Target, the transcription factor Pcc1 from Methanobrevibacter (possibly a single domain of it): MNVDSPLESIKSDIAIEFENQKQAKIIYESIILEFETAPDYRSSMSLTLDEYRILIRIDAEDSTSFRASVNSAIKWIKLSLEINNLTI

Starting binder, a nanobody of 125 residues: QVQLQESGGGLVQAGGSLRLSCTTSGFTFPILISSWFRQAPGEEREFVGAIFGYSGRTDYADSVKGRFTISRDNAKNTFYLQMNSLKTEDTAVYYCAALTYVTTGYRRPEEYDYWGQGTQVTVSS

The predicted pose of the binder on its target:
Amino acid sequence: MNVDSPLESIKSDIAIEFENQKQAKIIYESIILEFETAPDYRSSMSLTLDEYRILIRIDAEDSTSFRASVNSAIKWIKLSLEINNLTI
Amino acid sequence: QVQLQESGGGLVQAGGSLRLSCTTSGFTFPILISSWFRQAPGEEREFVGAIFGYSGRTDYADSVKGRFTISRDNAKNTFYLQMNSLKTEDTAVYYCAALTYVTTGYRRPEEYDYWGQGTQVTVSS
């Protein structure tokens, strides 16, 4: 009988590239502030700005936490893009 | 070259106060999380507290809540640990550390690439 190990973790790297560094910086600062003021973290998540790119790394212990983290990141990115498009 | 330098350690009586400083230099990106850790002999590095670069929000280990306060002075590239009501169990080498990105893992010493050399704090009874 094969007894599989429990799921240990789910890791994901999400890279979002922007047209210019100014746009990337504006979006990054918007989502960083949301991250800094949110009290409940469901998984390990990190947010890095690299020139024209925002890098989001997620390390979750289970699929439920992973989905919650991905949905949060996507929501923050979508809202930030909508705001940036309205102001440009 | 990135550098962090602690200062302000020393010998203090229980119930006393001490302020540690961490001066930073050489960072090409803004510091987004500034943290203090400590290590007693024979133990792992333990999270003490952190301050977030944008919001100024702070987070502390339960063992120091209400006694320790982190603050920063960006004009001086320095952040501080004010330690009040010190106990003998606060005796340790204190390290400052910094991140140029944000992470929910900021309480884990493994997340940090930039560390100071450490300063000894000894609390006598």

The site on Pcc1 comprised a helix bearing Tyr28, Glu29, Ile32, Leu33, Phe35 and Glu36, a loop containing Tyr41 and Ser43, and a strand running from Ser44 to Thr48. In the starting binder, Phe52, Tyr54, Ser55 and Arg57 of the CDR2 loop gathered around target Glu36. Residues 101 to 104 of CDR3 lay along the target strand, with Val102 also reaching the helix, and binder Arg108 hydrogen-bonded to target Ser44. Residues are numbered sequentially along each chain, not by an antibody scheme.

Each candidate was made from the working design, meaning the best design up to that point, and compared with it. All structures and outcomes were computed predictions, and none was tested by experiment.

The first candidate changed phenylalanine 52 to glutamate and tyrosine 54 to phenylalanine, and the net effect was to reduce predicted binding. Binder Phe52 had rested against target Glu36, while binder Tyr54 had lain against Glu29 and Ile32 and used its backbone to hydrogen-bond to Glu36. The candidate could not be placed reliably on the target, so its contacts were unknown. A new carboxylate beside Glu36 would plausibly be repelled, but the effects of the two changes could not be separated. Neither was kept.

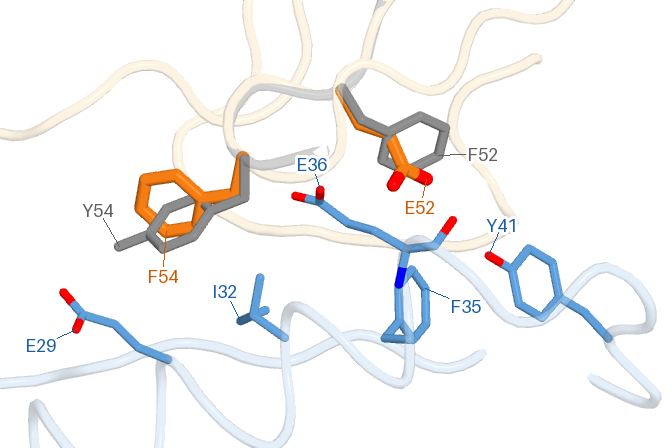
Phenylalanine 52 to glutamate and tyrosine 54 to phenylalanine, laid onto the earlier design's pose, with old side chains in gray, new ones in orange, and target Glu29, Ile32, Phe35, Glu36 and Tyr41 in blue. Each close-up shows one of several predicted models, with close polar atoms joined by dashes; the text follows the consensus of the predictions, so the two can differ.

When tyrosine 54 was changed to methionine, binding was predicted to be comparable. No dependable model showed whether methionine took over the ring's contacts with target Glu29 and Ile32. Its long, flexible, nonpolar side chain might cover similar helix surface, which would suggest that an aromatic ring was not essential here. The working design kept tyrosine.

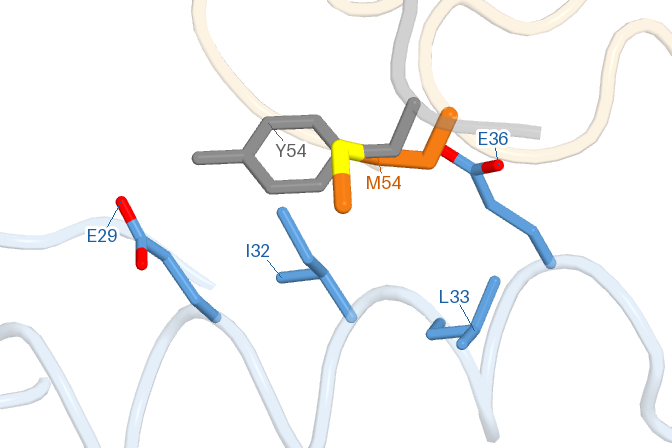
Tyrosine 54 to methionine, with target Glu29, Ile32, Leu33 and Glu36.

The candidate changing glycine 53 to tyrosine had a modelled grip no tighter or looser than before. Binder Gly53 had only grazed target Glu36, and the much larger tyrosine did no more. The position appeared to have room for a side chain without offering it a useful partner, and glycine stayed.

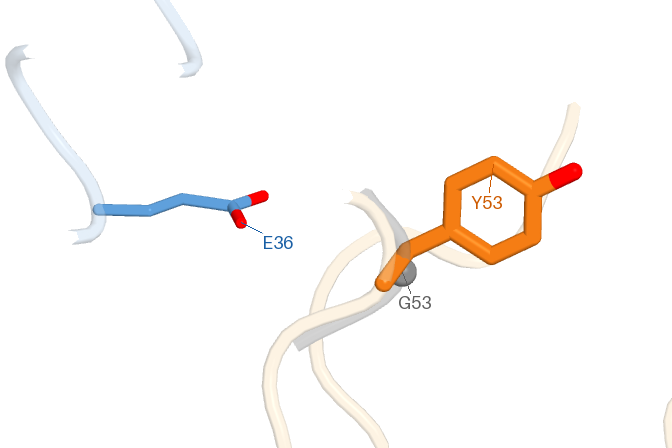
Glycine 53 to tyrosine, with target Glu36.

Changing serine 55 to aspartate yielded a binder expected to hold the target less firmly than the working design. Binder Ser55 had sat against target Glu36 and hydrogen-bonded to it through both backbone and side chain. The candidate's binding geometry was uncertain, but the chemistry suggested a reason: a serine hydroxyl can donate a hydrogen bond to a carboxylate, whereas aspartate normally cannot and brings a like charge. Serine was retained.

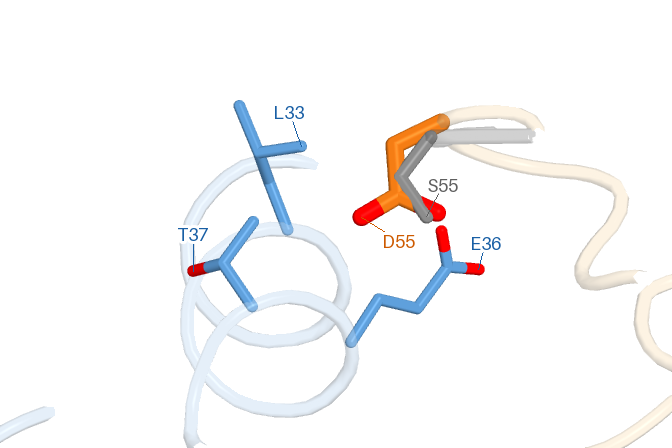
Serine 55 to aspartate, laid onto the earlier design's pose, with target Leu33, Glu36 and Thr37.

With binder arginine 57 changed to proline, the modelled complex seemed more loosely bound. The arginine side chain had donated a hydrogen bond to the backbone of target Glu36. Proline has no equivalent donor, and its ring restricts the main chain, so it may have both removed that bond and distorted CDR2. No trustworthy placement was available to distinguish these possibilities, and the change was dropped.

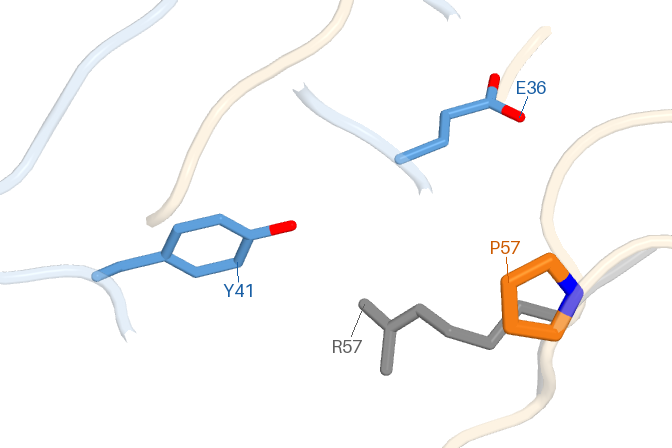
Arginine 57 to proline, laid onto the earlier design's pose, with target Glu36 and Tyr41.

In CDR3, the effect of changing threonine 104 to isoleucine was to lower predicted binding. Binder Thr104 had nestled against target Phe35 and Tyr41, hydrogen-bonded through its hydroxyl to the backbone of Ser43 and Met45, and paired its own backbone with that of Met45. Isoleucine is similarly branched but larger and lacks the hydroxyl, so it probably left target backbone groups without a partner. The new contacts could not be modelled with confidence, and threonine remained.

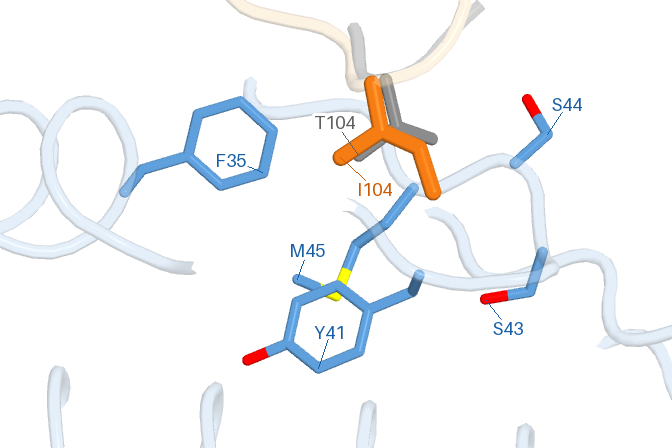
Threonine 104 to isoleucine, with target Phe35, Tyr41, Ser43, Ser44 and Met45.

When phenylalanine 52 to methionine was combined with tyrosine 101 to glutamate, binding was expected to be about the same. Binder Met52 leaned on target Glu36 as the phenylalanine had. Binder Glu101 gave up the tyrosine's contact with target Ser46 and formed a salt bridge with the target's own Arg57. Elsewhere, the hydrogen bonds from binder Thr104 to the target Ser43 backbone and from binder Arg108 to target Ser44 disappeared. Gains and losses may have cancelled, and neither change was carried forward.

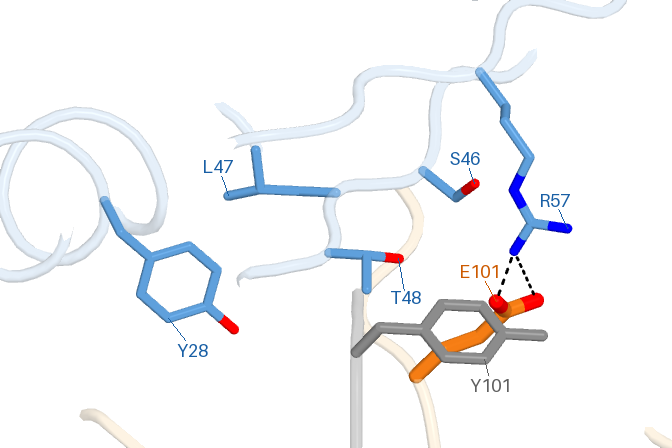
Tyrosine 101 to glutamate, with target Tyr28, Ser46, Leu47, Thr48 and Arg57.

For the candidate changing phenylalanine 52 to arginine, the computed grip was looser than before. A positive charge might seem a natural partner for target Glu36, against which the ring had rested, but no reliable arrangement of the complex emerged. Together with the glutamate and methionine candidates, this suggested that position 52 was better served by nonpolar bulk than by a charge of either sign. The starting sequence remained the working design.

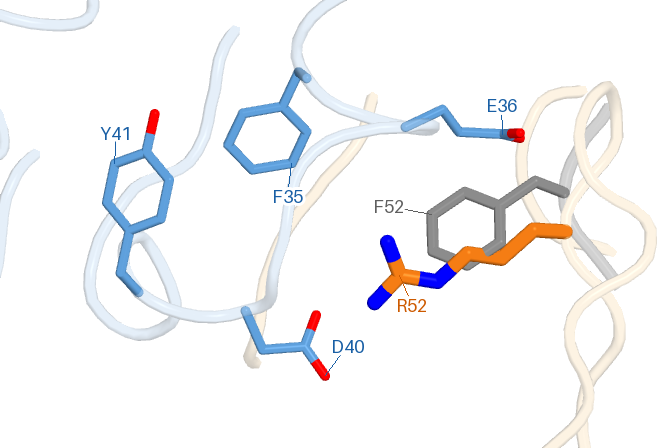
Phenylalanine 52 to arginine, with target Phe35, Glu36, Asp40 and Tyr41.

Changing threonine 100 to phenylalanine together with valine 102 to tryptophan gave a binder predicted to grip more firmly than the working design. Binder Thr100 had only brushed target Tyr28, and Phe100 found no consistent partner on the target. Binder Trp102, like the valine, lay against target Ile32, Phe35 and Leu47 and kept the main-chain hydrogen bond with Leu47, while binder Thr104 lost its contact with Phe35. The broad indole may have filled the hydrophobic space between helix and strand more completely, although this candidate alone could not assign the gain to either change. Both entered the working design.

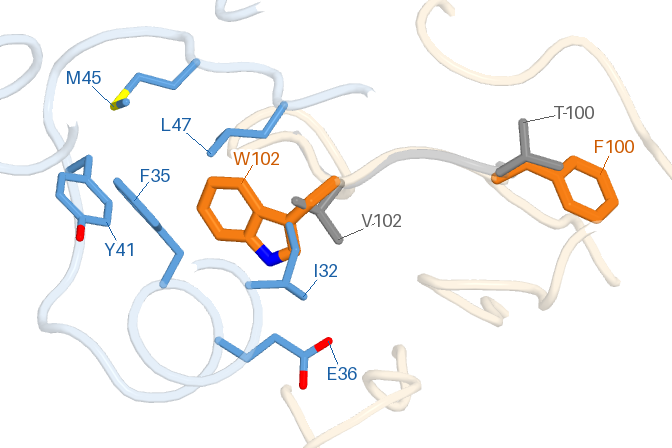
Valine 102 to tryptophan and threonine 100 to phenylalanine, with target Ile32, Phe35, Glu36, Tyr41, Met45 and Leu47.

With glycine 105 changed to asparagine, the computed complex appeared more tightly bound. The glycine had made no lasting contact with the target, whereas the asparagine hydrogen-bonded to target Ser44. Binder Leu32 in CDR1 also came against target Ile32, and binder Thr104 lost its bond to the target Ser43 backbone. An amide is a good partner for a serine hydroxyl and plausibly helped secure CDR3 at this end of the strand. Asn105 was carried forward.

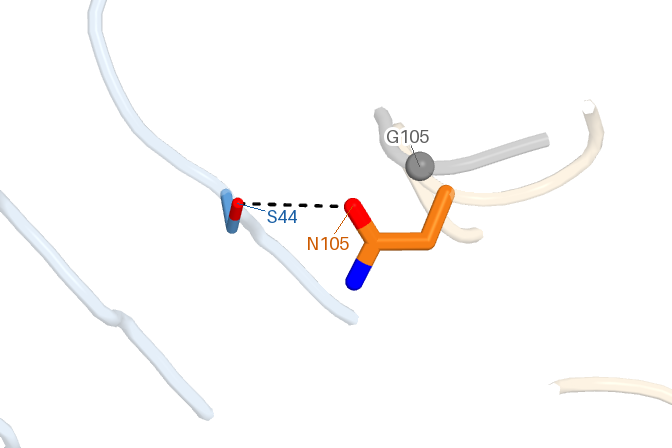
Glycine 105 to asparagine, with target Ser44.

Changing phenylalanine 52 to methionine, this time alone, essentially left predicted binding as it was. Methionine again took the ring's place against target Glu36, although binder Tyr54 lost the packing against that residue which it had by then acquired. The result supported the idea that a sizeable nonpolar side chain sufficed at position 52, whether aromatic or not. The working design kept phenylalanine.

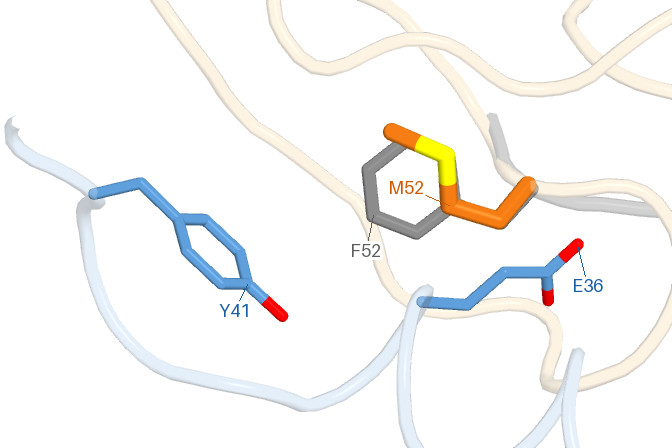
Phenylalanine 52 to methionine, with target Glu36 and Tyr41.

When tryptophan 102 was changed to tyrosine, the prediction was for comparable binding. In the working design, binder Trp102 now touched target Tyr41 and Met45 as well as Ile32, Phe35 and Leu47. Tyrosine gave up Tyr41 and Met45, but reached Glu36, hydrogen-bonded to the Phe35 backbone and preserved the main-chain bond with Leu47. Binder Tyr106 gained packing and a hydrogen bond with target Tyr41, while binder Thr104 no longer rested on Met45. The new interactions apparently made up for the smaller ring, and tryptophan was retained.

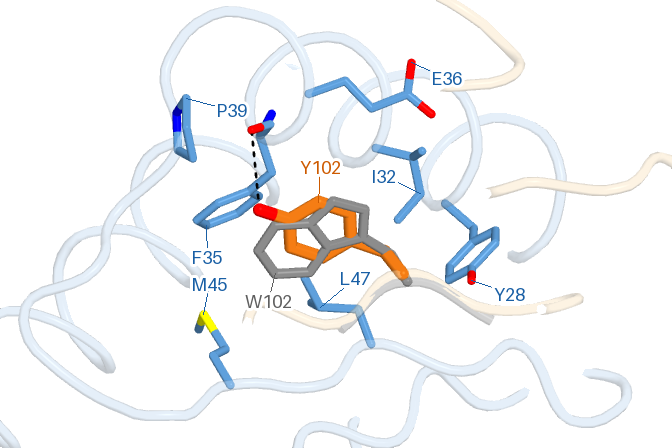
Tryptophan 102 to tyrosine, with target Tyr28, Ile32, Phe35, Glu36, Pro39, Met45 and Leu47.

Changing binder leucine 32 to isoleucine produced a candidate expected to hold the target more firmly than the working design. Both isomers lay against target Ile32, so the direct contact did not explain the gain. Nearby, binder Trp102 added contacts with target Glu36 and Ser46, while binder Tyr54 lost its packing against Glu36 and binder Thr103 lost a hydrogen bond to Ser46. Branching closer to the backbone may have subtly altered how the neighbouring loops were seated. The isoleucine joined the working design.

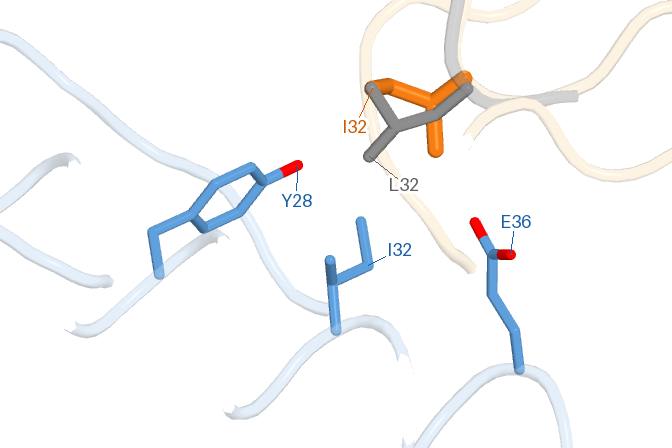
Binder leucine 32 to isoleucine, with target Tyr28, Ile32 and Glu36.

With tryptophan 102 changed to isoleucine, the modelled complex seemed far more loosely bound. Isoleucine kept the contacts with target Ile32, Phe35 and Leu47 and the main-chain bond to Leu47, much like the original valine. It did not reach target Glu36, Tyr41, Met45 or Ser46, all of which the indole had touched. Since tyrosine had been tolerated, the likely requirement was a large, flat ring spanning helix and strand, and hydrophobicity alone seemed insufficient. Tryptophan stayed.

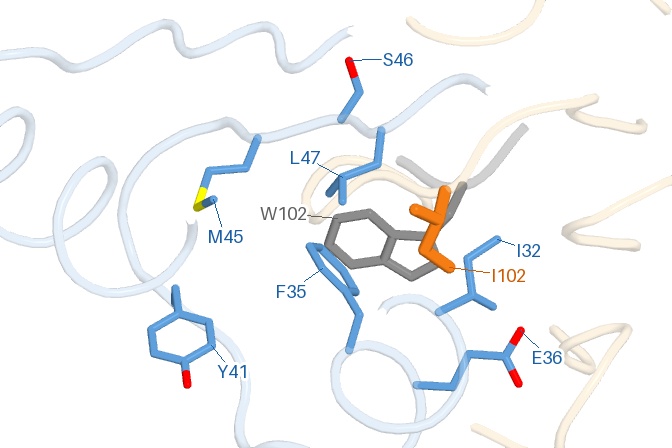
Tryptophan 102 to isoleucine, with target Ile32, Phe35, Glu36, Tyr41, Met45, Ser46 and Leu47.

The effect of changing tyrosine 54 to alanine was to weaken predicted binding. Binder Tyr54 had by this stage spread across target Tyr28, Glu29, Ile32 and Leu33. Alanine touched only Leu33, though its backbone still hydrogen-bonded to Glu36, and binder Trp102 lost contact with target Ser46. Given the earlier tolerance of methionine, the position seemed to need a side chain long enough to cover the helix face. The change was not kept.

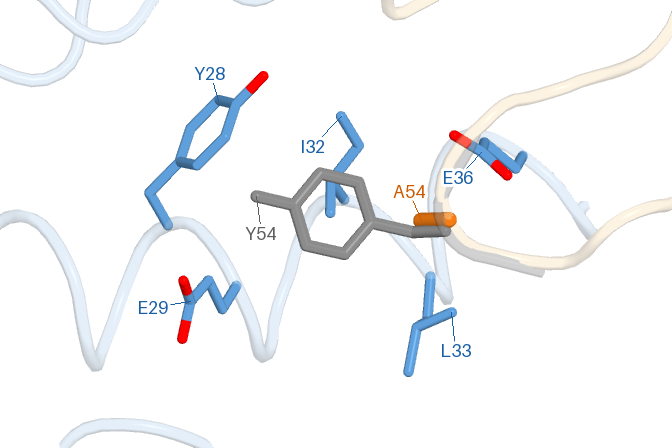
Tyrosine 54 to alanine, with target Tyr28, Glu29, Ile32, Leu33 and Glu36.

The candidate changing glycine 53 to arginine had a predicted grip about as tight as before. Despite its opposite charge, the arginine made only glancing contact with target Glu36, as glycine had, and formed no salt bridge. Binder Tyr54 regained its packing against Glu36 without evident benefit. As with tyrosine at position 53, the added side chain seemed to contribute little, and glycine was retained.

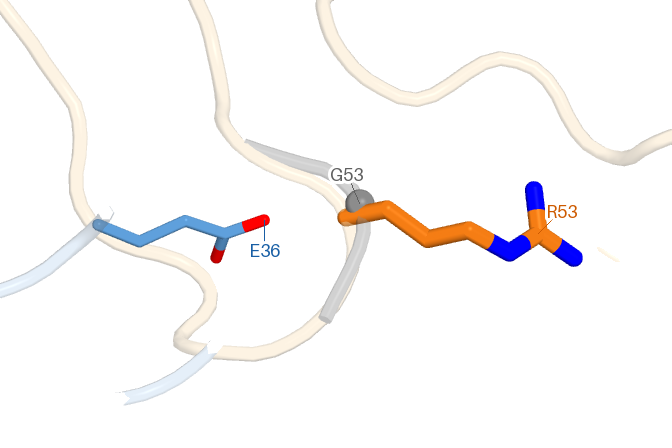
Glycine 53 to arginine, with target Glu36.

The best design overall carried leucine 32 to isoleucine, threonine 100 to phenylalanine, valine 102 to tryptophan and glycine 105 to asparagine. It was predicted to bind far better than the starting nanobody, and its interface was modelled with confidence.

Final sequence: QVQLQESGGGLVQAGGSLRLSCTTSGFTFPIIISSWFRQAPGEEREFVGAIFGYSGRTDYADSVKGRFTISRDNAKNTFYLQMNSLKTEDTAVYYCAALFYWTTNYRRPEEYDYWGQGTQVTVSS

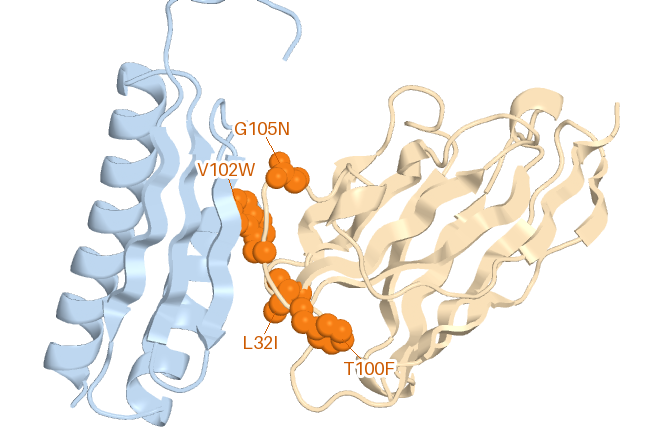
The whole final complex, with the target in pale blue, the binder in pale orange, and the side chains that differ from the start as orange spheres.

Taken together, the predictions favored a binder with a large aromatic residue at position 102, tryptophan or tyrosine, set between the target's helix and strand. Around it, CDR3 paired its backbone with target Met45 and Leu47. Small polar side chains were preferred along this strand, with threonine at 104 bonding to the target backbone and asparagine at 105 to target Ser44. Binder Phe100 made no steady target contact, and its contribution was never isolated.

On the helix, the predictions favored isoleucine over leucine at binder position 32, phenylalanine or methionine at 52, and a large side chain such as tyrosine at 54, with binder Ser55 and Arg57 supplying hydrogen bonds to target Glu36. Position 53 tolerated large residues but gained nothing from them. The changes to avoid, on this computed evidence, were a charge at 52, aspartate at 55, proline at 57, truncation to alanine at 54, a branched aliphatic residue in place of the ring at 102, and isoleucine in place of the hydroxyl-bearing threonine at 104.